# Reshaping a nanobody against a Lahexavirus thioredoxin domain-containing protein

Target sequence: MTNVKFFTAAWCVNCKNIKPVVEQYANVEYVDIDTEAGMEAASKLGIRGIPTLVKEDGEKISGANIHKVKEFLGVM

Starting nanobody: QVQLVESGGGLVQAGGSLRLSCTASGYTFGGVKMAWYRQAPGKERELVAAIEDDGETQYADSVKGRFTISRDNTKNTVSLQMDSLKPEDTAVYYCNASYTDEEFLIDFIFWGQGTQVTVSS

Predicted complex (target, then binder):
């Protein structure tokens, strides 16, 4: 399974909408942008929007379009 | 592109009041959620209060009844009225703005530089 960092926040409805799909097809490390560490990690990667998924190779996708999220995760 | 400008921090005696203000500039758009967070020495940043574009509010339990968040959508300004201040309210207070791009379903996030609030006994 693909390993991803999932940049998210508790108030983020779009993040909640994709969470089940991401968890189904990937090993998820959650990065909470409401924390200082999460905000710093997002800044270093140029992430200004959530949800954002980042693969180990640095590829990333933002937004809660389920079809695009599945495609990003390699789901046929 | 969005800039958040904070004001109103300072030193106040316990039991006193302060009003923080934050203005979003550089881009005006509907659907902007505004919030205040704080970070005390040695602690993680925590949500204090949030207000949606439609006026719906949230508060941390530790500030309910003492703090009031309000917004002026014509000025893209959010304010935090802080009453009955306690030494434990001492922290750097950060303004936060987020908005949802409904076409792409992305929540964009912006932070201010922070303003110090110090409550002395």
């Amino acid at each position: 399974m693909t390993n991803v960092k999932f940049f998210t926040a508790a108030w983020c409805v779009n993040c909640k909408n994709i969470k089940p799909v991401v968890e189904q097809y990937a090993n998820v490390e959650y990065v909470d942008i409401d924390t200082e560490a999460g905000m710093e990690a997002a800044s270093k990667l140029g992430i200004r929007g959530i949800p954002t998924l980042v693969k180990e190779d640095g590829e990333k996708i933002s937004g809660a379009n389920i079809h695009k999220v599945k495609e990003f995760l390699g789901v046929m | 592109q969005v800039q958040l400008v904070e004001s109103g921090g300072g030193l106040v005696q316990a039991g006193g009041s302060l009003r923080l203000s934050c203005t979003a500039s550089g881009y005006t758009f509907g659907g902007v959620k505004m919030a205040w967070y704080r970070q005390a020495p040695g602690k993680e940043r925590e949500l204090v209060a949030a207000i949606e574009d439609d006026g719906e509010t949230q508060y941390a339990d530790s500030v309910k009844g003492r703090f009031t968040i309000s917004r002026d959508n014509t000025k893209n300004t959010v304010s935090l009225q802080m009453d009955s201040l306690k030494p434990e309210d001492t922290a750097v207070y950060y303004c936060n703005a987020s908005y949802t791009d409904e076409e792409f379903l992305i929540d964009f996030i912006f932070w201010g530089q922070g303003t110090q609030v110090t409550v002395s006994s």

The site on this thioredoxin domain-containing protein is mostly loops, including target W11, I33, D34, R48 to P51 and G63 to N65. Helices contribute N14, E36 and M39, and a strand adds S62. The binder's CDR3 makes backbone hydrogen bonds with target R48, I50 and A64, while its framework meets target D34, E36 and M39.

Numbering is sequential along each chain, not by an antibody scheme. Every structure and outcome here is computed, and none is confirmed by experiment.

## Design 1: L105N

Binder L105, in CDR3, rests against target A64, and its backbone hydrogen-bonds to target N14 and A64. Should we expect L105N to boost binding?

Prediction: No, expect a decline from the starting design. The variant cannot be placed reliably on the target. Polar asparagine may be a poor replacement for leucine beside the methyl group of A64.

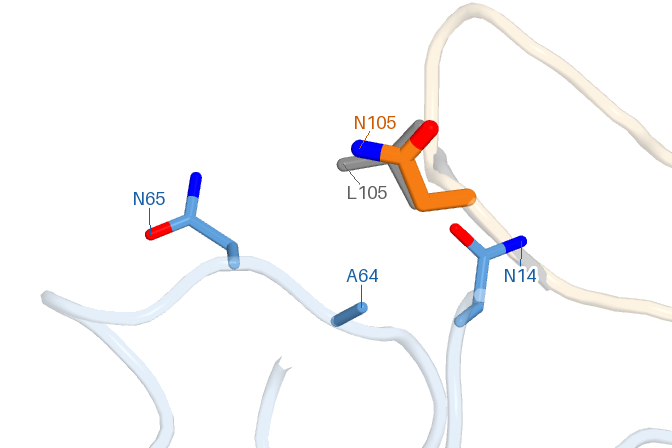
Binder L105N near target N14, A64 and N65, with the old side chain gray, the new one orange and target residues blue. Throughout, dashed lines are the polar contacts of just the one model drawn; the text counts only contacts that most of the models share.

## Design 2: F108E

Binder F108, in CDR3, only grazes target R48 and G49. Does F108E give better predicted affinity than the running best has?

Prediction: Yes, better affinity, and F108E is carried forward. E108 also only grazes those residues, but contacts shift elsewhere. Binder V32 and K33 now meet target W11, and K33 forms a salt bridge with target D34. Binder Q39 loses its hydrogen bond to target E36, while binder R45 and I109 lose their packing against target M39 and W11, respectively. Glutamate may suit the positive charge of R48, although no salt bridge appears between them.

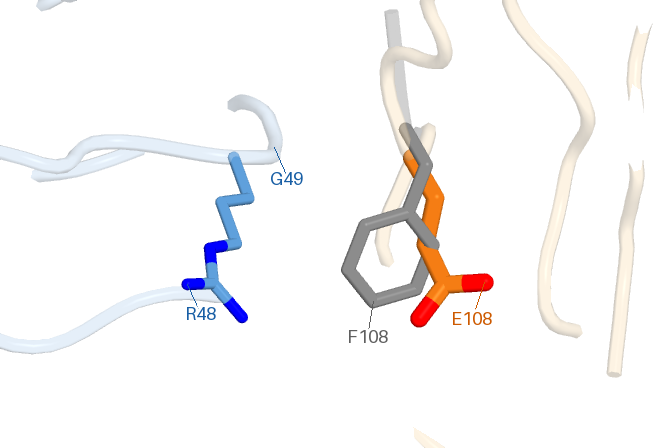
Binder F108E beside target R48 and G49.

## Design 3: D107V

Binder D107, in CDR3, lies against target W11 and shares a backbone hydrogen bond with target I50. Does D107V weaken the modelled interaction?

Prediction: Yes, it weakens the interaction. Valine keeps both contacts, so they do not explain the decline. Aspartate's polarity may matter, since it hydrogen-bonds to target N14 in the starting design.

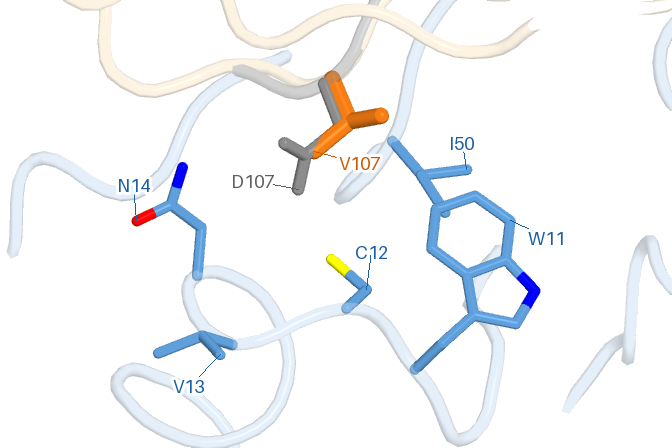
Binder D107V with target W11, C12, V13, N14 and I50.

## Design 4: D107Y

D107Y puts a large ring where the binder's aspartate meets target W11 and I50. True or false: with D107Y, the binder is expected to bind less well than the running best.

Prediction: True, it binds far less well. No dependable binding arrangement emerges. A position that suits small, charged aspartate may have trouble accommodating tyrosine.

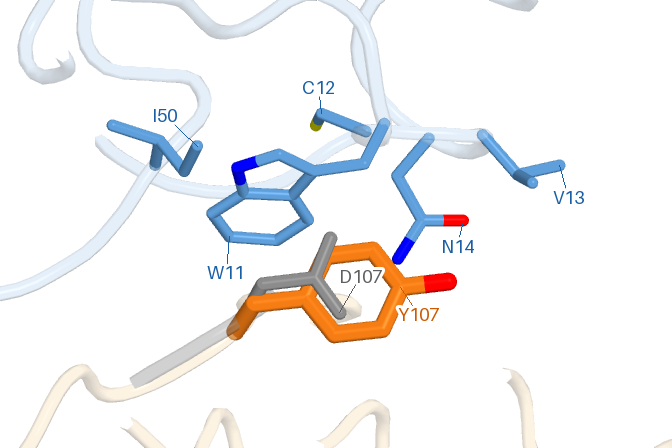
Binder D107Y among target W11, C12, V13, N14 and I50.

## Design 5: L105H

L105H replaces the binder leucine that contacts target N14 and A64 with a polar ring. Should we expect it to boost binding?

Prediction: No, expect a steep decline. The binder's placement becomes uncertain. As with asparagine, the likely difficulty is a polar group where leucine offers a nonpolar surface.

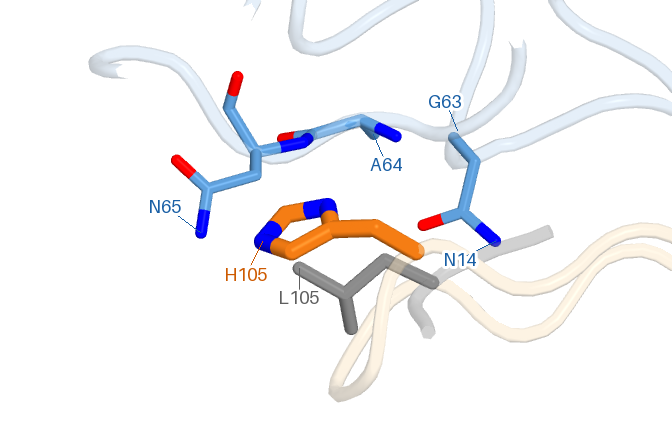
Binder L105H, laid onto the earlier design's pose, with target N14, G63, A64 and N65.

## Design 6: K33L

Binder K33, in CDR1, leans on target W11 and forms a salt bridge with target D34. Does K33L improve predicted affinity over the running best?

Prediction: No, far poorer affinity, with no trustworthy pose to inspect. Lysine offers both a hydrocarbon stretch for W11 and a positive tip for D34. Leucine offers only hydrocarbon, so losing the charge pair is a plausible cause.

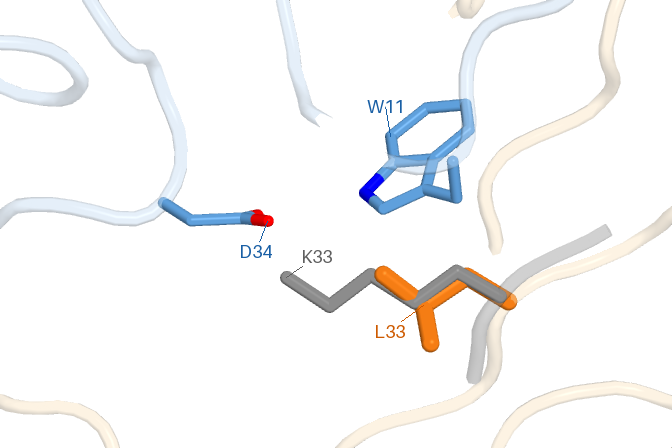
Binder K33L, overlaid on the earlier design's pose, with target W11 and D34.

## Design 7: S98G

Binder S98, early in CDR3, also touches target W11. Does S98G weaken the computed interaction?

Prediction: Yes, it weakens it greatly. The complex has no reliable arrangement. Glycine removes the side chain and frees the backbone, so it may both cost a contact and loosen the base of the loop.

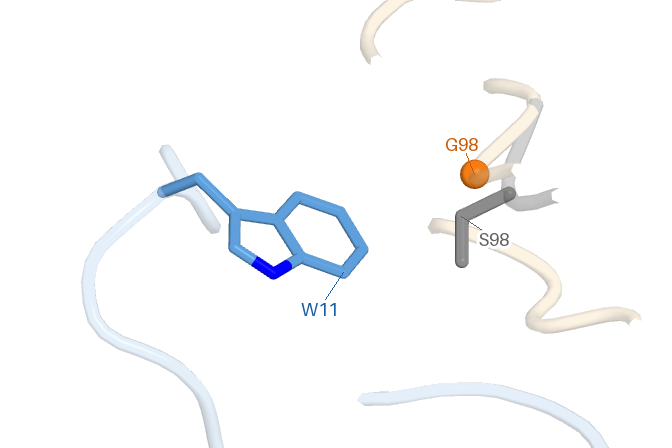
Binder S98G next to target W11.

## Design 8: E52M

Binder E52, in CDR2, scarcely reaches target W11. True or false: with E52M, predicted binding falls short of the running best.

Prediction: False; it binds better now, and E52M joins F108E in the running best. M52 packs against W11, probably because a flexible, nonpolar side chain suits an indole ring better than a carboxylate does. In the framework, binder Y37 and R45 gain contact with target M39, and binder E44 with target E36, while binder I109 loses its packing against target G49.

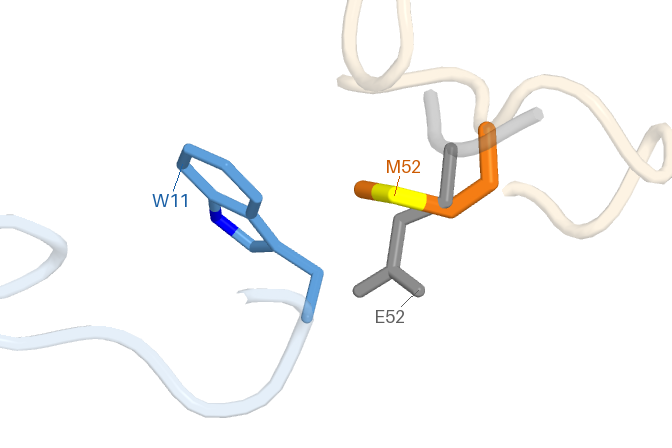
Binder E52M beside target W11.

## Design 9: D107Y alongside M52

With M52 in place, binder D107 still touches target W11 and bonds to the backbone of target I50. Should we expect D107Y to boost binding in this setting?

Prediction: No, expect a decline. This time tyrosine can be placed: it keeps the backbone bond and presses against target W11, C12 and N14, while binder R45 loses contact with target M39. The extra packing apparently does not make up for losing aspartate's small size or charge.

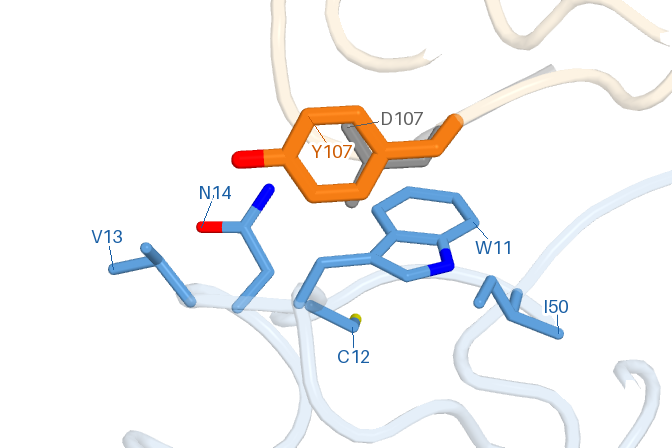
Binder D107Y with target W11, C12, V13, N14 and I50.

## Design 10: E108D

Binder E108 makes only glancing contact with target R48 and G49. Does E108D, which keeps the charge on a shorter side chain, give better predicted affinity than the running best has?

Prediction: No, much poorer affinity. D108 skims the same residues. Binder I109 regains contact with target G49, but binder L105 loses its backbone hydrogen bond to target N14. Negative charge alone is evidently not enough here. Aspartate may disturb the loop's shape, though these modest changes hardly explain so large a drop.

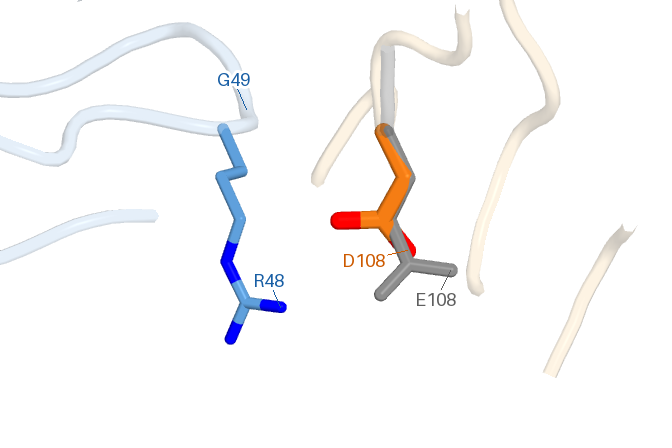
Binder E108D near target R48 and G49.

## Design 11: I109D

Binder I109, in CDR3, nestles against target I33, R48 and I50 and shares a backbone hydrogen bond with R48. Does I109D weaken the modelled interaction?

Prediction: Yes, it weakens it severely. No credible pose results. Placing a carboxylate against the target's isoleucines would probably strip water from the charge while giving up hydrophobic packing.

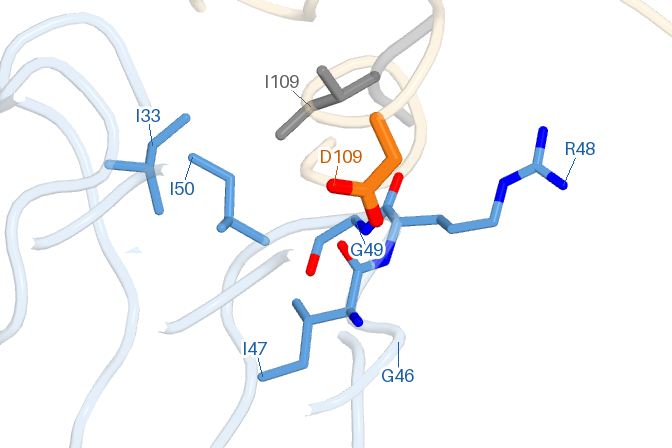
Binder I109D, laid onto the earlier design's pose, with target residues including I33, R48 and I50.

## Design 12: L105F

L105F keeps the binder position by target N14 and A64 nonpolar but makes it aromatic. True or false: with L105F, the binder is no longer expected to bind as well as the running best.

Prediction: True, it binds less well. Phenylalanine retains the backbone hydrogen bonds and the packing against A64, so the contacts leave the loss unexplained. A broad, rigid ring may fit less comfortably than an aliphatic chain.

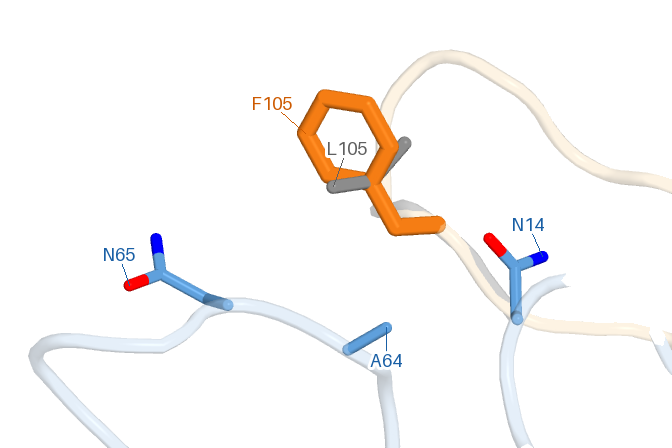
Binder L105F with target N14, A64 and N65.

## Design 13: I109H

I109H puts an imidazole ring where the binder's isoleucine meets target I33, R48 and I50. Should we expect it to boost binding?

Prediction: No, expect a large decline. The binder cannot be positioned with confidence. Together with the aspartate result, this suggests that the patch prefers a nonpolar, aliphatic partner.

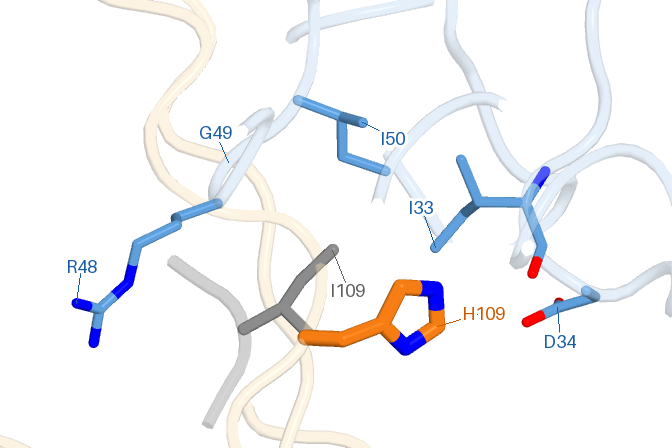
Binder I109H, overlaid on the earlier design's pose, with target I33, D34, R48, G49 and I50.

## Design 14: E108W

Binder E108 still just brushes target R48 and G49. Does E108W give better predicted affinity than the running best has?

Prediction: Yes, better affinity, and W108 is carried forward with M52. Tryptophan now packs against both residues. Its broad indole probably covers the arginine and the neighbouring glycine backbone as the other side chains do not. Aromatic character alone seems insufficient, since the original phenylalanine makes little contact and fares worse than glutamate.

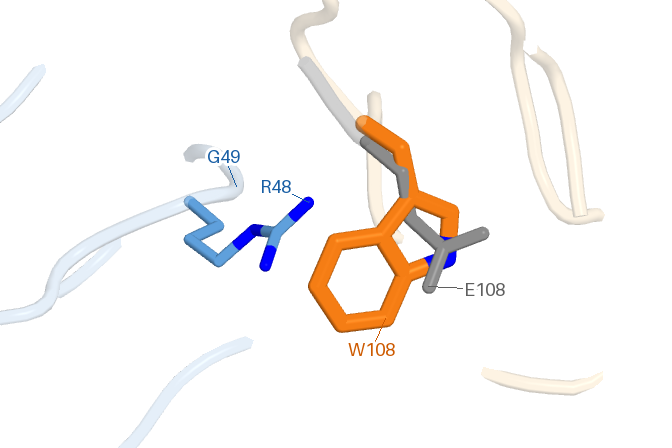
Binder E108W beside target R48 and G49.

## Design 15: F104Y

Binder F104, in CDR3, has only marginal contact with target G63 and A64. Does F104Y weaken the computed interaction?

Prediction: No, the interaction is essentially unaffected, and the running best keeps F104. Tyrosine stays just as peripheral, so its added hydroxyl probably has little to engage.

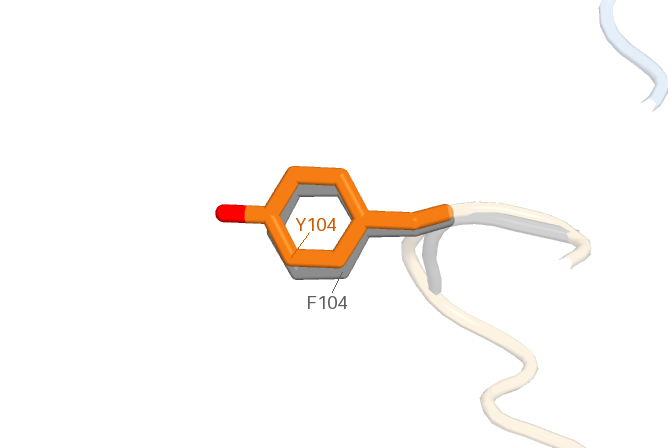
Binder F104Y, with no target residue close enough to be drawn.

## Design 16: L105M

Binder L105 still sits against target A64, with backbone hydrogen bonds to target N14 and A64. True or false: with L105M, predicted binding falls below that of the running best.

Prediction: False; it binds about as well, and the running best keeps L105. Methionine preserves those contacts and also reaches target N65, without a clear gain. A flexible, nonpolar chain of roughly leucine's size appears to be an adequate substitute.

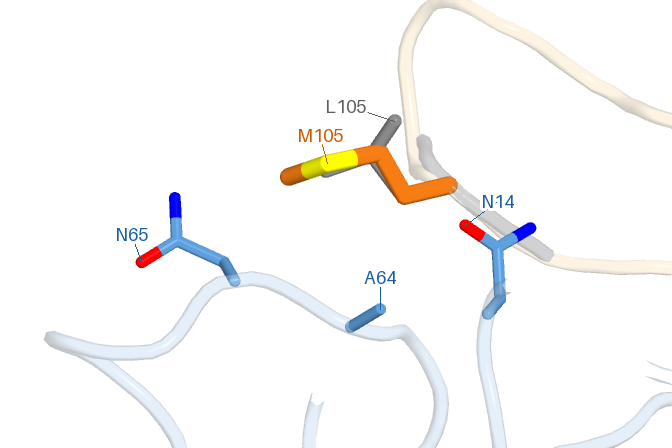
Binder L105M with target N14, A64 and N65.

## The overall best design

Final sequence: QVQLVESGGGLVQAGGSLRLSCTASGYTFGGVKMAWYRQAPGKERELVAAIMDDGETQYADSVKGRFTISRDNTKNTVSLQMDSLKPEDTAVYYCNASYTDEEFLIDWIFWGQGTQVTVSS

Design 14 is the overall best. It differs from the start by E52M and F108W, the latter reached by way of glutamate. Its predicted binding is far better than the starting nanobody's, and its interface is modelled with confidence.

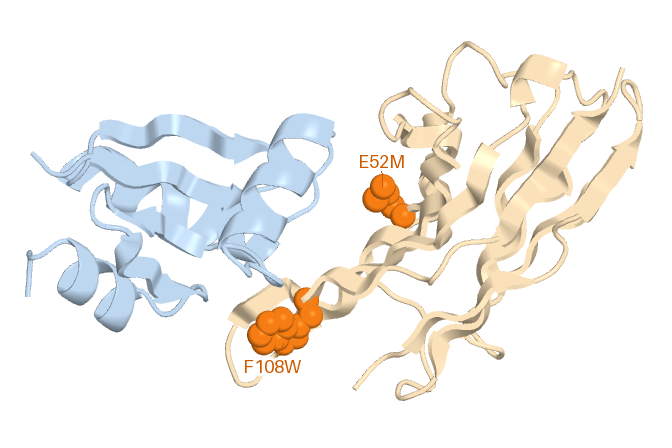
The whole final complex, with the target pale blue, the binder pale orange and the side chains changed by E52M and F108W as orange spheres.

## What this target wants from a binder

The predictions favor a CDR3 whose backbone pairs with the target's loops: binder 105 with target A64, 107 with I50, and 109 with R48. Along that stretch they favor leucine or methionine at 105, aspartate at 107 near target W11 and N14, tryptophan at 108 over target R48 and G49, and isoleucine at 109 against target I33 and I50.

Around target W11, they favor methionine at binder 52, serine at 98 and lysine at 33, which also pairs with target D34. Binder V32 and I106 add packing, as do framework Y37, E44 and W111 against target E36 and M39, but their preferences remain untested.

The predictions argue against polar side chains at binder 105 or 109, phenylalanine at 105, valine or tyrosine at 107, aspartate at 108, glycine at 98 and leucine at 33. The predicted gains come at positions that initially make little contact, while none of the substitutions tried at well-engaged positions improves on the residue already there.